Designing an antibody against a DNA repair methyltransferase

The target is a methylated-DNA--[protein]-cysteine S-methyltransferase from the Patescibacteria group, or possibly one domain of it. Enzymes of this family repair DNA by moving an alkyl group onto one of their own cysteines.

Target sequence: MTSFQKRVYEVVKKIPRGKVLTYKEIAQKIGSPNSARAVGSALNKNYNSKIPCHRVIRSDGKIGKYNRGSKKKINLLKKEGAF

The starting binder is an antibody Fv: VH: DVQLQESGPSLVKPSQTLSLTCSVTGDSKSINRVSWIRKFPGNRLEYMGYVSRDGDTKYNPSLKSRISITRDTSKNQYYLDLNSVTTEDTATYYCANFGFDYWGQGTLVTVSA VL: DIVLTQSPATLSVTPGNSVSLSCRASQSDELFIHWYQQKSHESPRLLIKYNDELVSGIPSRFRGRGRGTRFRLSINSVETEDFGMYFCQQFNLFLPTFGGGTKLEIK

Numbering runs sequentially along each chain. Binder residues are marked heavy or light, and all others belong to the target. Every structure here is modeled, so each effect on binding is a prediction and not a measurement.

The target's site combines a hydrophobic patch of I57, I63, I74 and F83, an adjoining loop from R58 to K65, and a positively charged rim that includes K19, R58, K62, K71 and K78. Each candidate is made from the current lead, initially the starting antibody, and compared with it.

What happens with heavy R33W/light D52Q/light F91K? Heavy R33 and light F91 both rest against target F83, while light D52 forms a salt bridge with K71. The predicted effect is strongly negative, and the model finds no reliable binding arrangement. Losing a charge pair or placing lysine against a hydrophobic surface could each be costly, but the effects cannot be separated.

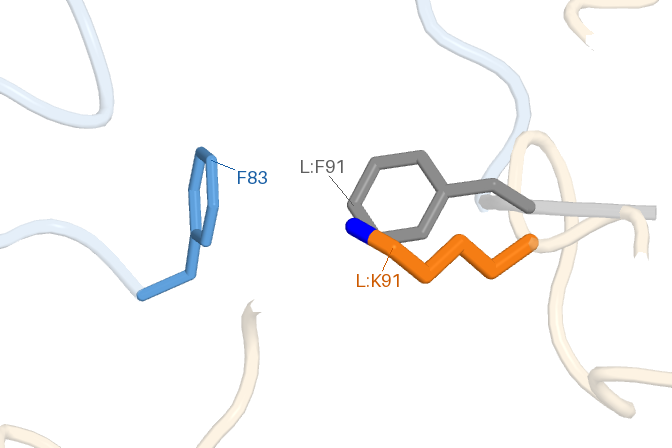
Light F91K near target F83, overlaid on the earlier design's pose, with the old side chain gray, the new one orange and target residues blue. These views use one predicted model apiece and draw its polar contacts as dashes; some don't hold up in repeat predictions, and the text doesn't count them.

What about light F91Y alone, which adds just a hydroxyl to the ring lying against F83? This is expected to reduce affinity sharply. The tyrosine hardly reaches F83, suggesting that the extra polar group does not fit and displaces the ring.

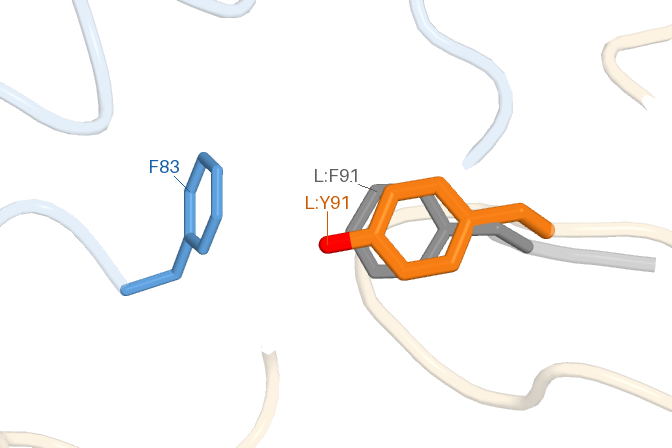
Light F91Y beside target F83.

Light L93 nestles among I57, I63 and F83, and its backbone hydrogen-bonds to that of G61. How does light L93Q fare? It is predicted to be very damaging, with no dependable pose. Glutamine's amide probably gives up water without finding a partner among these nonpolar side chains.

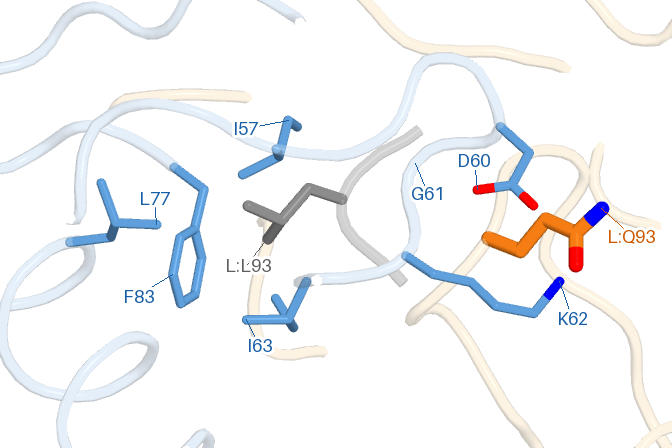
Light L93Q overlaid on the earlier pose, near target I57, G61, I63 and F83.

Would light L93Y, an aromatic replacement, suit the same cluster of I57, I63 and F83? A large loss of affinity is predicted. The complex is again uncertain, perhaps because a long, rigid ring cannot fit where a branched leucine sits.

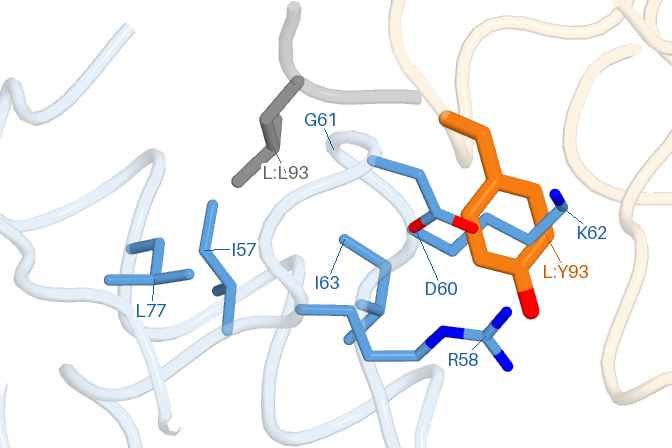
Light L93Y overlaid on the earlier pose, near target I57, G61, I63 and L77.

Next door, light F94 lies across T22, I57 and the stretch from S59 to G61. What does light F94H do? Its predicted effect is heavily negative, and no convincing pose emerges. Histidine keeps a flat ring, but one that is smaller and more polar, and likely covers this surface poorly.

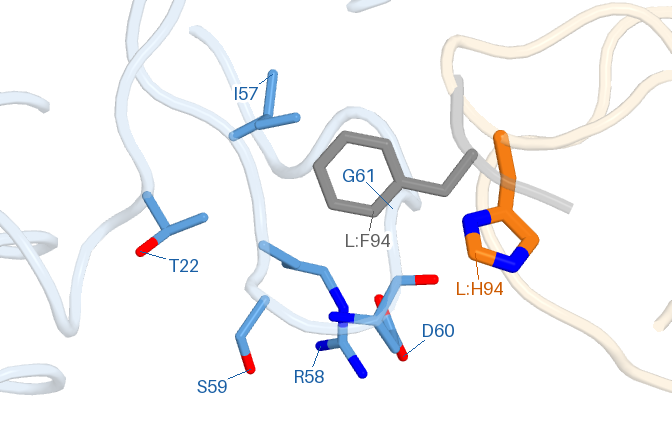
Light F94H with target T22, I57 and the loop from R58 to G61.

Heavy F100, in CDR-H3, has no consistent contact with the target. Does heavy F100D matter? It is expected to enhance affinity, and this candidate becomes the current lead. The aspartate makes no stable contact either, but the interface shifts around it. Heavy D56 gains a salt bridge with K19, heavy R33 bonds to the backbone of A82, and heavy N32 trades its backbone partners G81 and A82 for F83, while light F32 loses I63. Negative charge may suit this lysine-rich site, though no direct contact explains the gain.

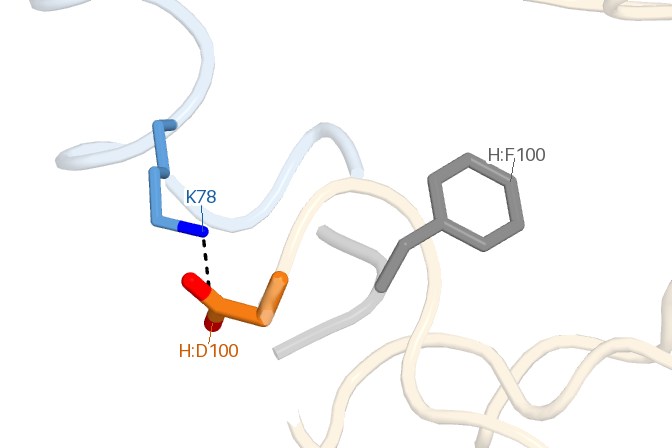
Heavy F100D near target K78.

Light D29 forms salt bridges with R58 and K62, although it also sits near the like-charged D60. How does light D29P come out? It is predicted to be severely damaging, leaving no trustworthy pose. Proline removes the charge and constrains the CDR-L1 backbone, and either could outweigh any relief from repulsion.

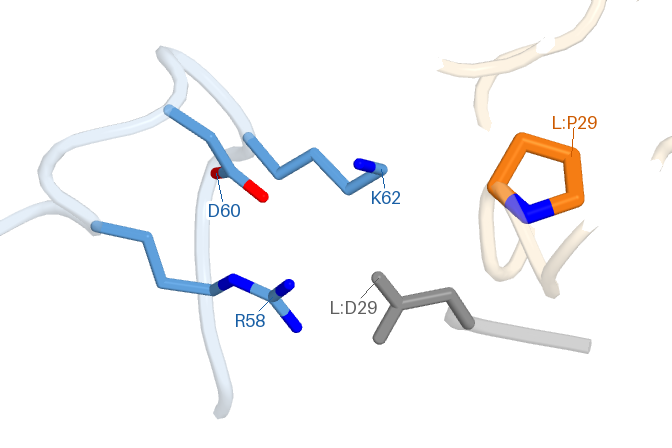
Light D29P overlaid on the earlier pose, with target R58, D60 and K62.

What follows from heavy D54M/heavy D100R/light N92D? Heavy D54 pairs with K19, heavy D100 has no regular partner, and light N92 touches G61 and hydrogen-bonds to the backbone of D60. Predicted affinity falls steeply. The methionine only grazes K19, the arginine approaches the positive K78, and light D92 contacts G61 and K62 without the hydrogen bond. Light D29 also loses its bridge to K62. Poorer charge matching is a plausible cause, though no single mutation can be blamed.

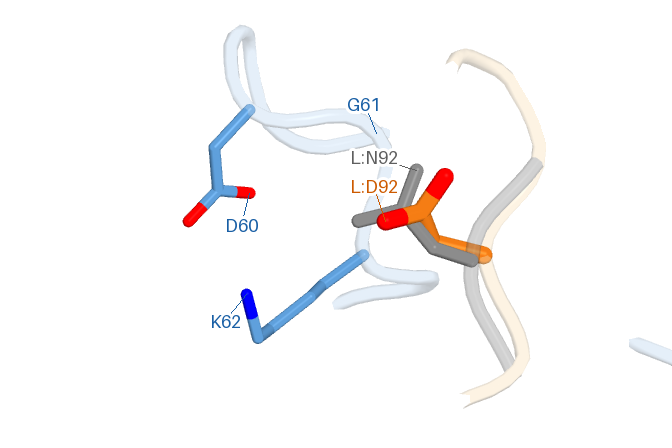
Light N92D with target D60, G61 and K62.

In the current lead, light F91 touches I63 and I74 as well as F83. Can light F91H do that job? The predicted effect is strongly negative, with no well-defined complex. Lysine, tyrosine and histidine all bring polar atoms here, so the position appears to need a wholly nonpolar side chain.

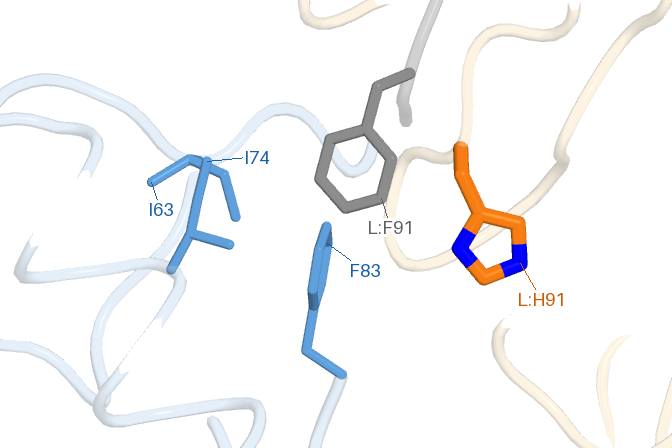
Light F91H among target I63, I74 and F83.

Heavy S52 and heavy G99 make no lasting target contacts, while light F32 leans on S70, K71 and I74. What comes of heavy S52T/heavy G99A/light F32W? The combination is predicted to be advantageous, and all of it passes into the new lead. Heavy T52 remains out of contact, heavy A99 reaches F83, and light W32 keeps the same helix partners. Light D29 and light E30 gain hydrogen bonds involving the backbone at K62 and I63, although a few packing contacts elsewhere disappear. A snugger fit may be responsible, but the credit belongs to the group.

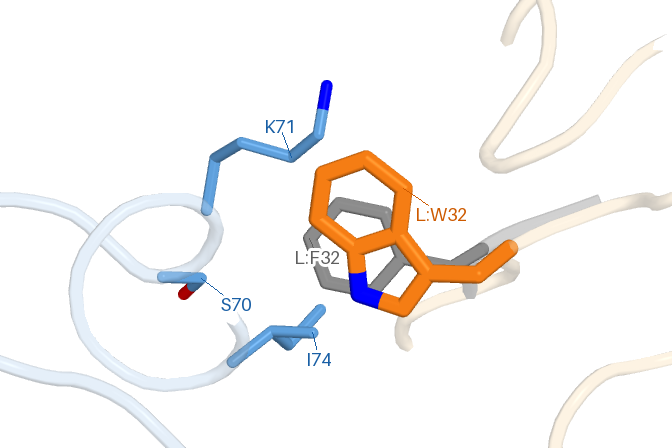
Light F32W against target S70, K71 and I74.

How about heavy D54E/heavy D101L/light L93G? The heavy-chain aspartates pair with K19 and K78 respectively, and light L93 contacts I57, F83 and the G61 backbone. This candidate is expected to reduce affinity greatly, and its placement is unreliable. Stripping away the leucine side chain fits the earlier sensitivity of light 93, but losing the K78 bridge or lengthening the acid at K19 may contribute.

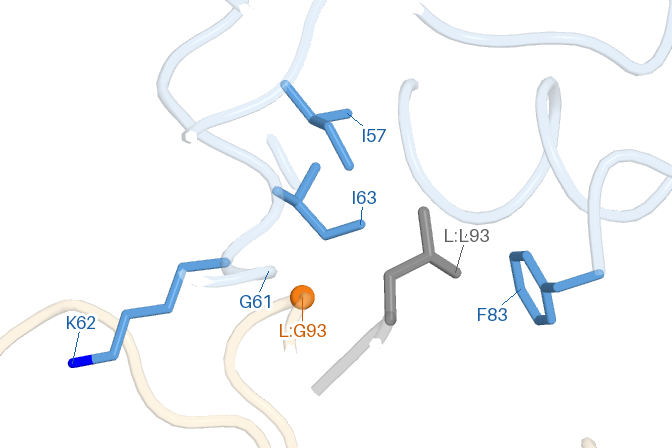
Light L93G overlaid on the earlier pose, with target I57, G61, I63 and F83.

Heavy F98 also lies against F83. What is the result of heavy F98L? The predicted effect is positive, and the mutation joins the current lead. Leucine has no persistent target contact, and light F94 lets go of S59, so the contacts do not explain the improvement. A smaller residue might let CDR-H3 settle more comfortably.

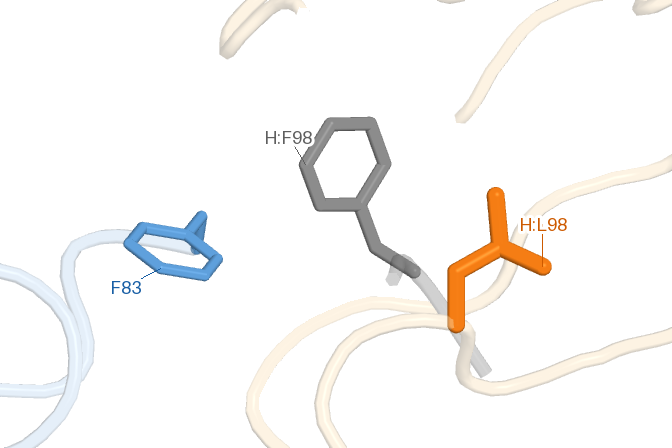
Heavy F98L near target F83.

What if light N92E replaces the asparagine that touches G61 and bonds to the D60 backbone? This is expected to reduce affinity. Glutamate still meets G61, but the hydrogen bond is gone and light W32 loses S70. Like the aspartate tried earlier, it lacks asparagine's amide donor and brings negative charge near D60, which probably counts against it.

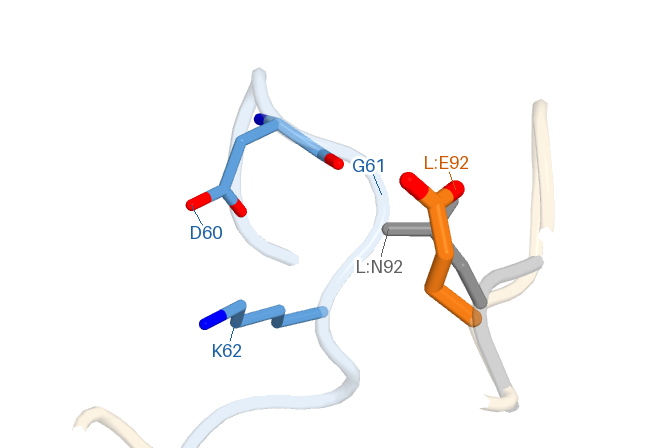
Light N92E with target D60, G61 and K62.

Light W32 covers S70, K71 and I74. How does light W32Y compare? It is predicted to be tolerated, with essentially no change, so the lead keeps tryptophan. Tyrosine meets the same residues, although light E30 loses its contact with K62 and its bond to the I63 backbone. Either ring seems able to cover this helix face.

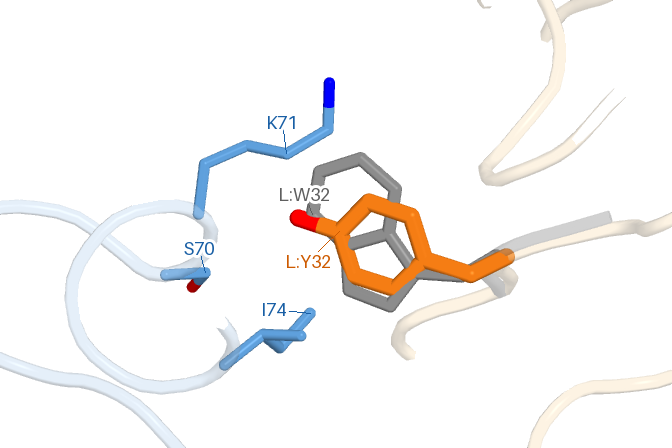
Light W32Y against target S70, K71 and I74.

Light F94 now contacts T22, I57 and G61. Is light F94L a match for it? The predicted effect is negative. Leucine retains only G61. Together with the histidine result, this suggests that the position needs both a nonpolar surface and the reach of a phenyl ring.

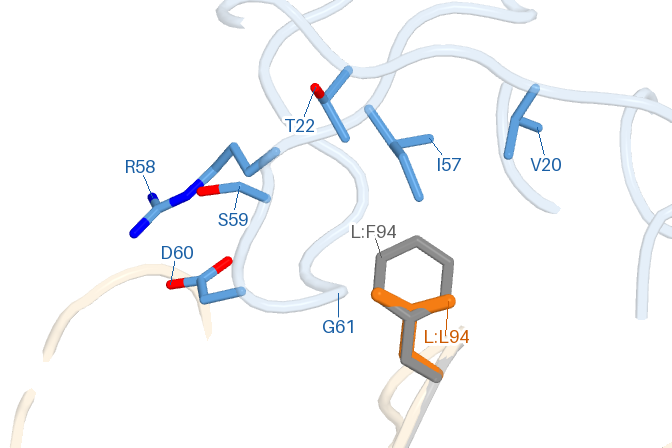
Light F94L near target T22, I57 and G61.

Light E30 pairs with R58, runs along K62 to G64, and hydrogen-bonds to the backbones of I63 and G64. Where does light E30P leave the design? It is predicted to be damaging. Proline holds none of these contacts steadily, and light D29 loses its backbone bond to K62. The glutamate probably helps fasten CDR-L1 to the target loop through both charge and hydrogen bonding.

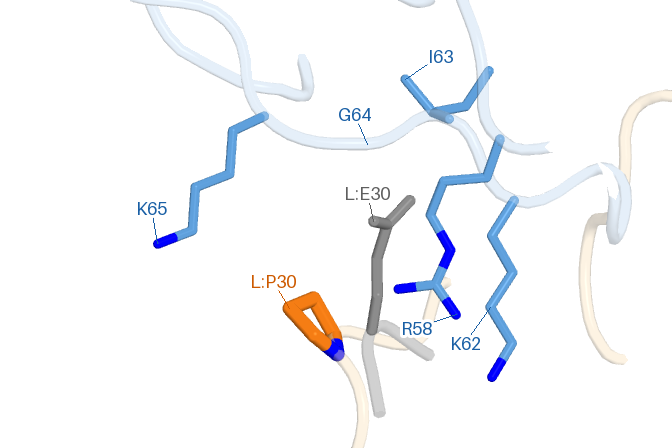
Light E30P beside target R58 and the loop from K62 to K65.

Could the small side chain of light L93S serve where leucine meets I57, I63 and F83? A major drop in affinity is expected, and the model cannot place the antibody with confidence. Serine likely leaves the hydrophobic space unfilled while adding an unpartnered hydroxyl.

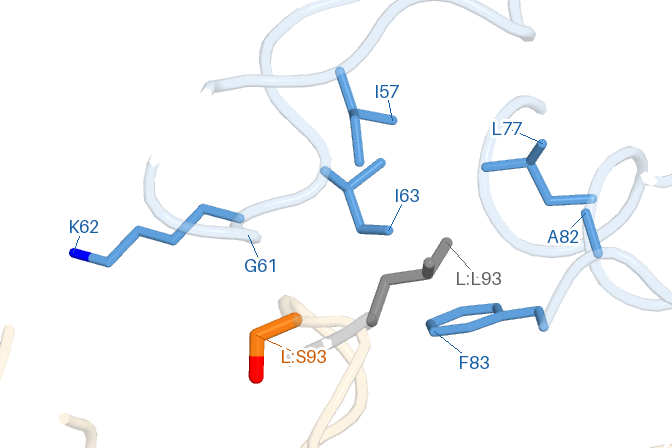
Light L93S with target I57, G61, I63 and F83.

What does heavy A99G/light W32G/light L93P bring? Heavy A99 touches F83 and bonds through its backbone to K78, light W32 covers the helix around K71, and light L93 occupies the hydrophobic patch while bonding to G61. The set is predicted to be highly damaging, with no credible pose. The glycines remove packing surface and proline lacks a backbone NH for hydrogen bonding, but their shares in the loss are unknown.

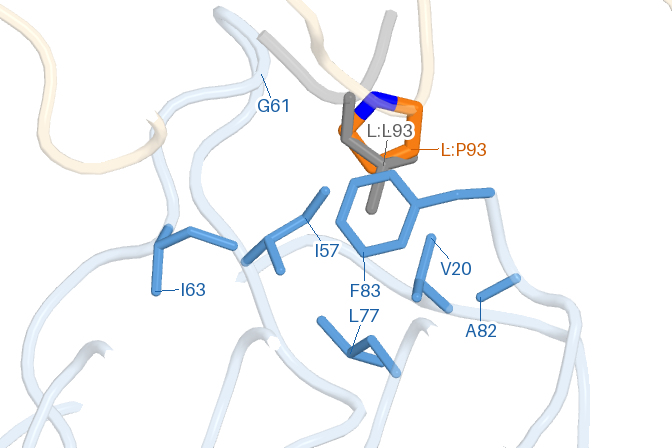
Light L93P with target I57, G61, I63 and F83.

The best design overall carries heavy S52T/F98L/G99A/F100D and light F32W. It is predicted to bind far better than the starting antibody, with a confidently modeled interface in which heavy D100 now forms a salt bridge with K78.

Its sequence is: VH: DVQLQESGPSLVKPSQTLSLTCSVTGDSKSINRVSWIRKFPGNRLEYMGYVTRDGDTKYNPSLKSRISITRDTSKNQYYLDLNSVTTEDTATYYCANLADDYWGQGTLVTVSA VL: DIVLTQSPATLSVTPGNSVSLSCRASQSDELWIHWYQQKSHESPRLLIKYNDELVSGIPSRFRGRGRGTRFRLSINSVETEDFGMYFCQQFNLFLPTFGGGTKLEIK

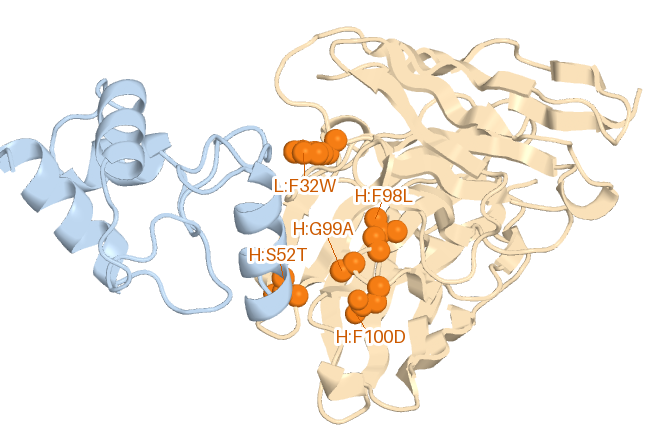
The final complex, with the target pale blue, the binder pale orange and side chains that differ from the start shown as orange spheres.

For this target, the predictions favor a closely fitted nonpolar center in CDR-L3: phenylalanine at light 91 against I63, I74 and F83, leucine at light 93 against I57, I63 and F83, and phenylalanine at light 94 over T22, I57 and G61. Light 32 suits a large aromatic ring, tryptophan or tyrosine, on the target helix. In CDR-H3, the favored design has alanine at heavy 99 beside F83 and leucine in place of phenylalanine at heavy 98.

Around that center, the predictions favor acids facing the target's positive rim: light D29 and light E30 at R58 and K62, heavy D54 and heavy D56 at K19, heavy D100 at K78, and light E53 at K71, though not all were tested individually. Light 92, beside target D60, does better as a neutral asparagine. The changes to avoid are polar or differently sized side chains in the center, proline at light 29 or 30, an acid at light 92 and, more tentatively, positive charge near K78.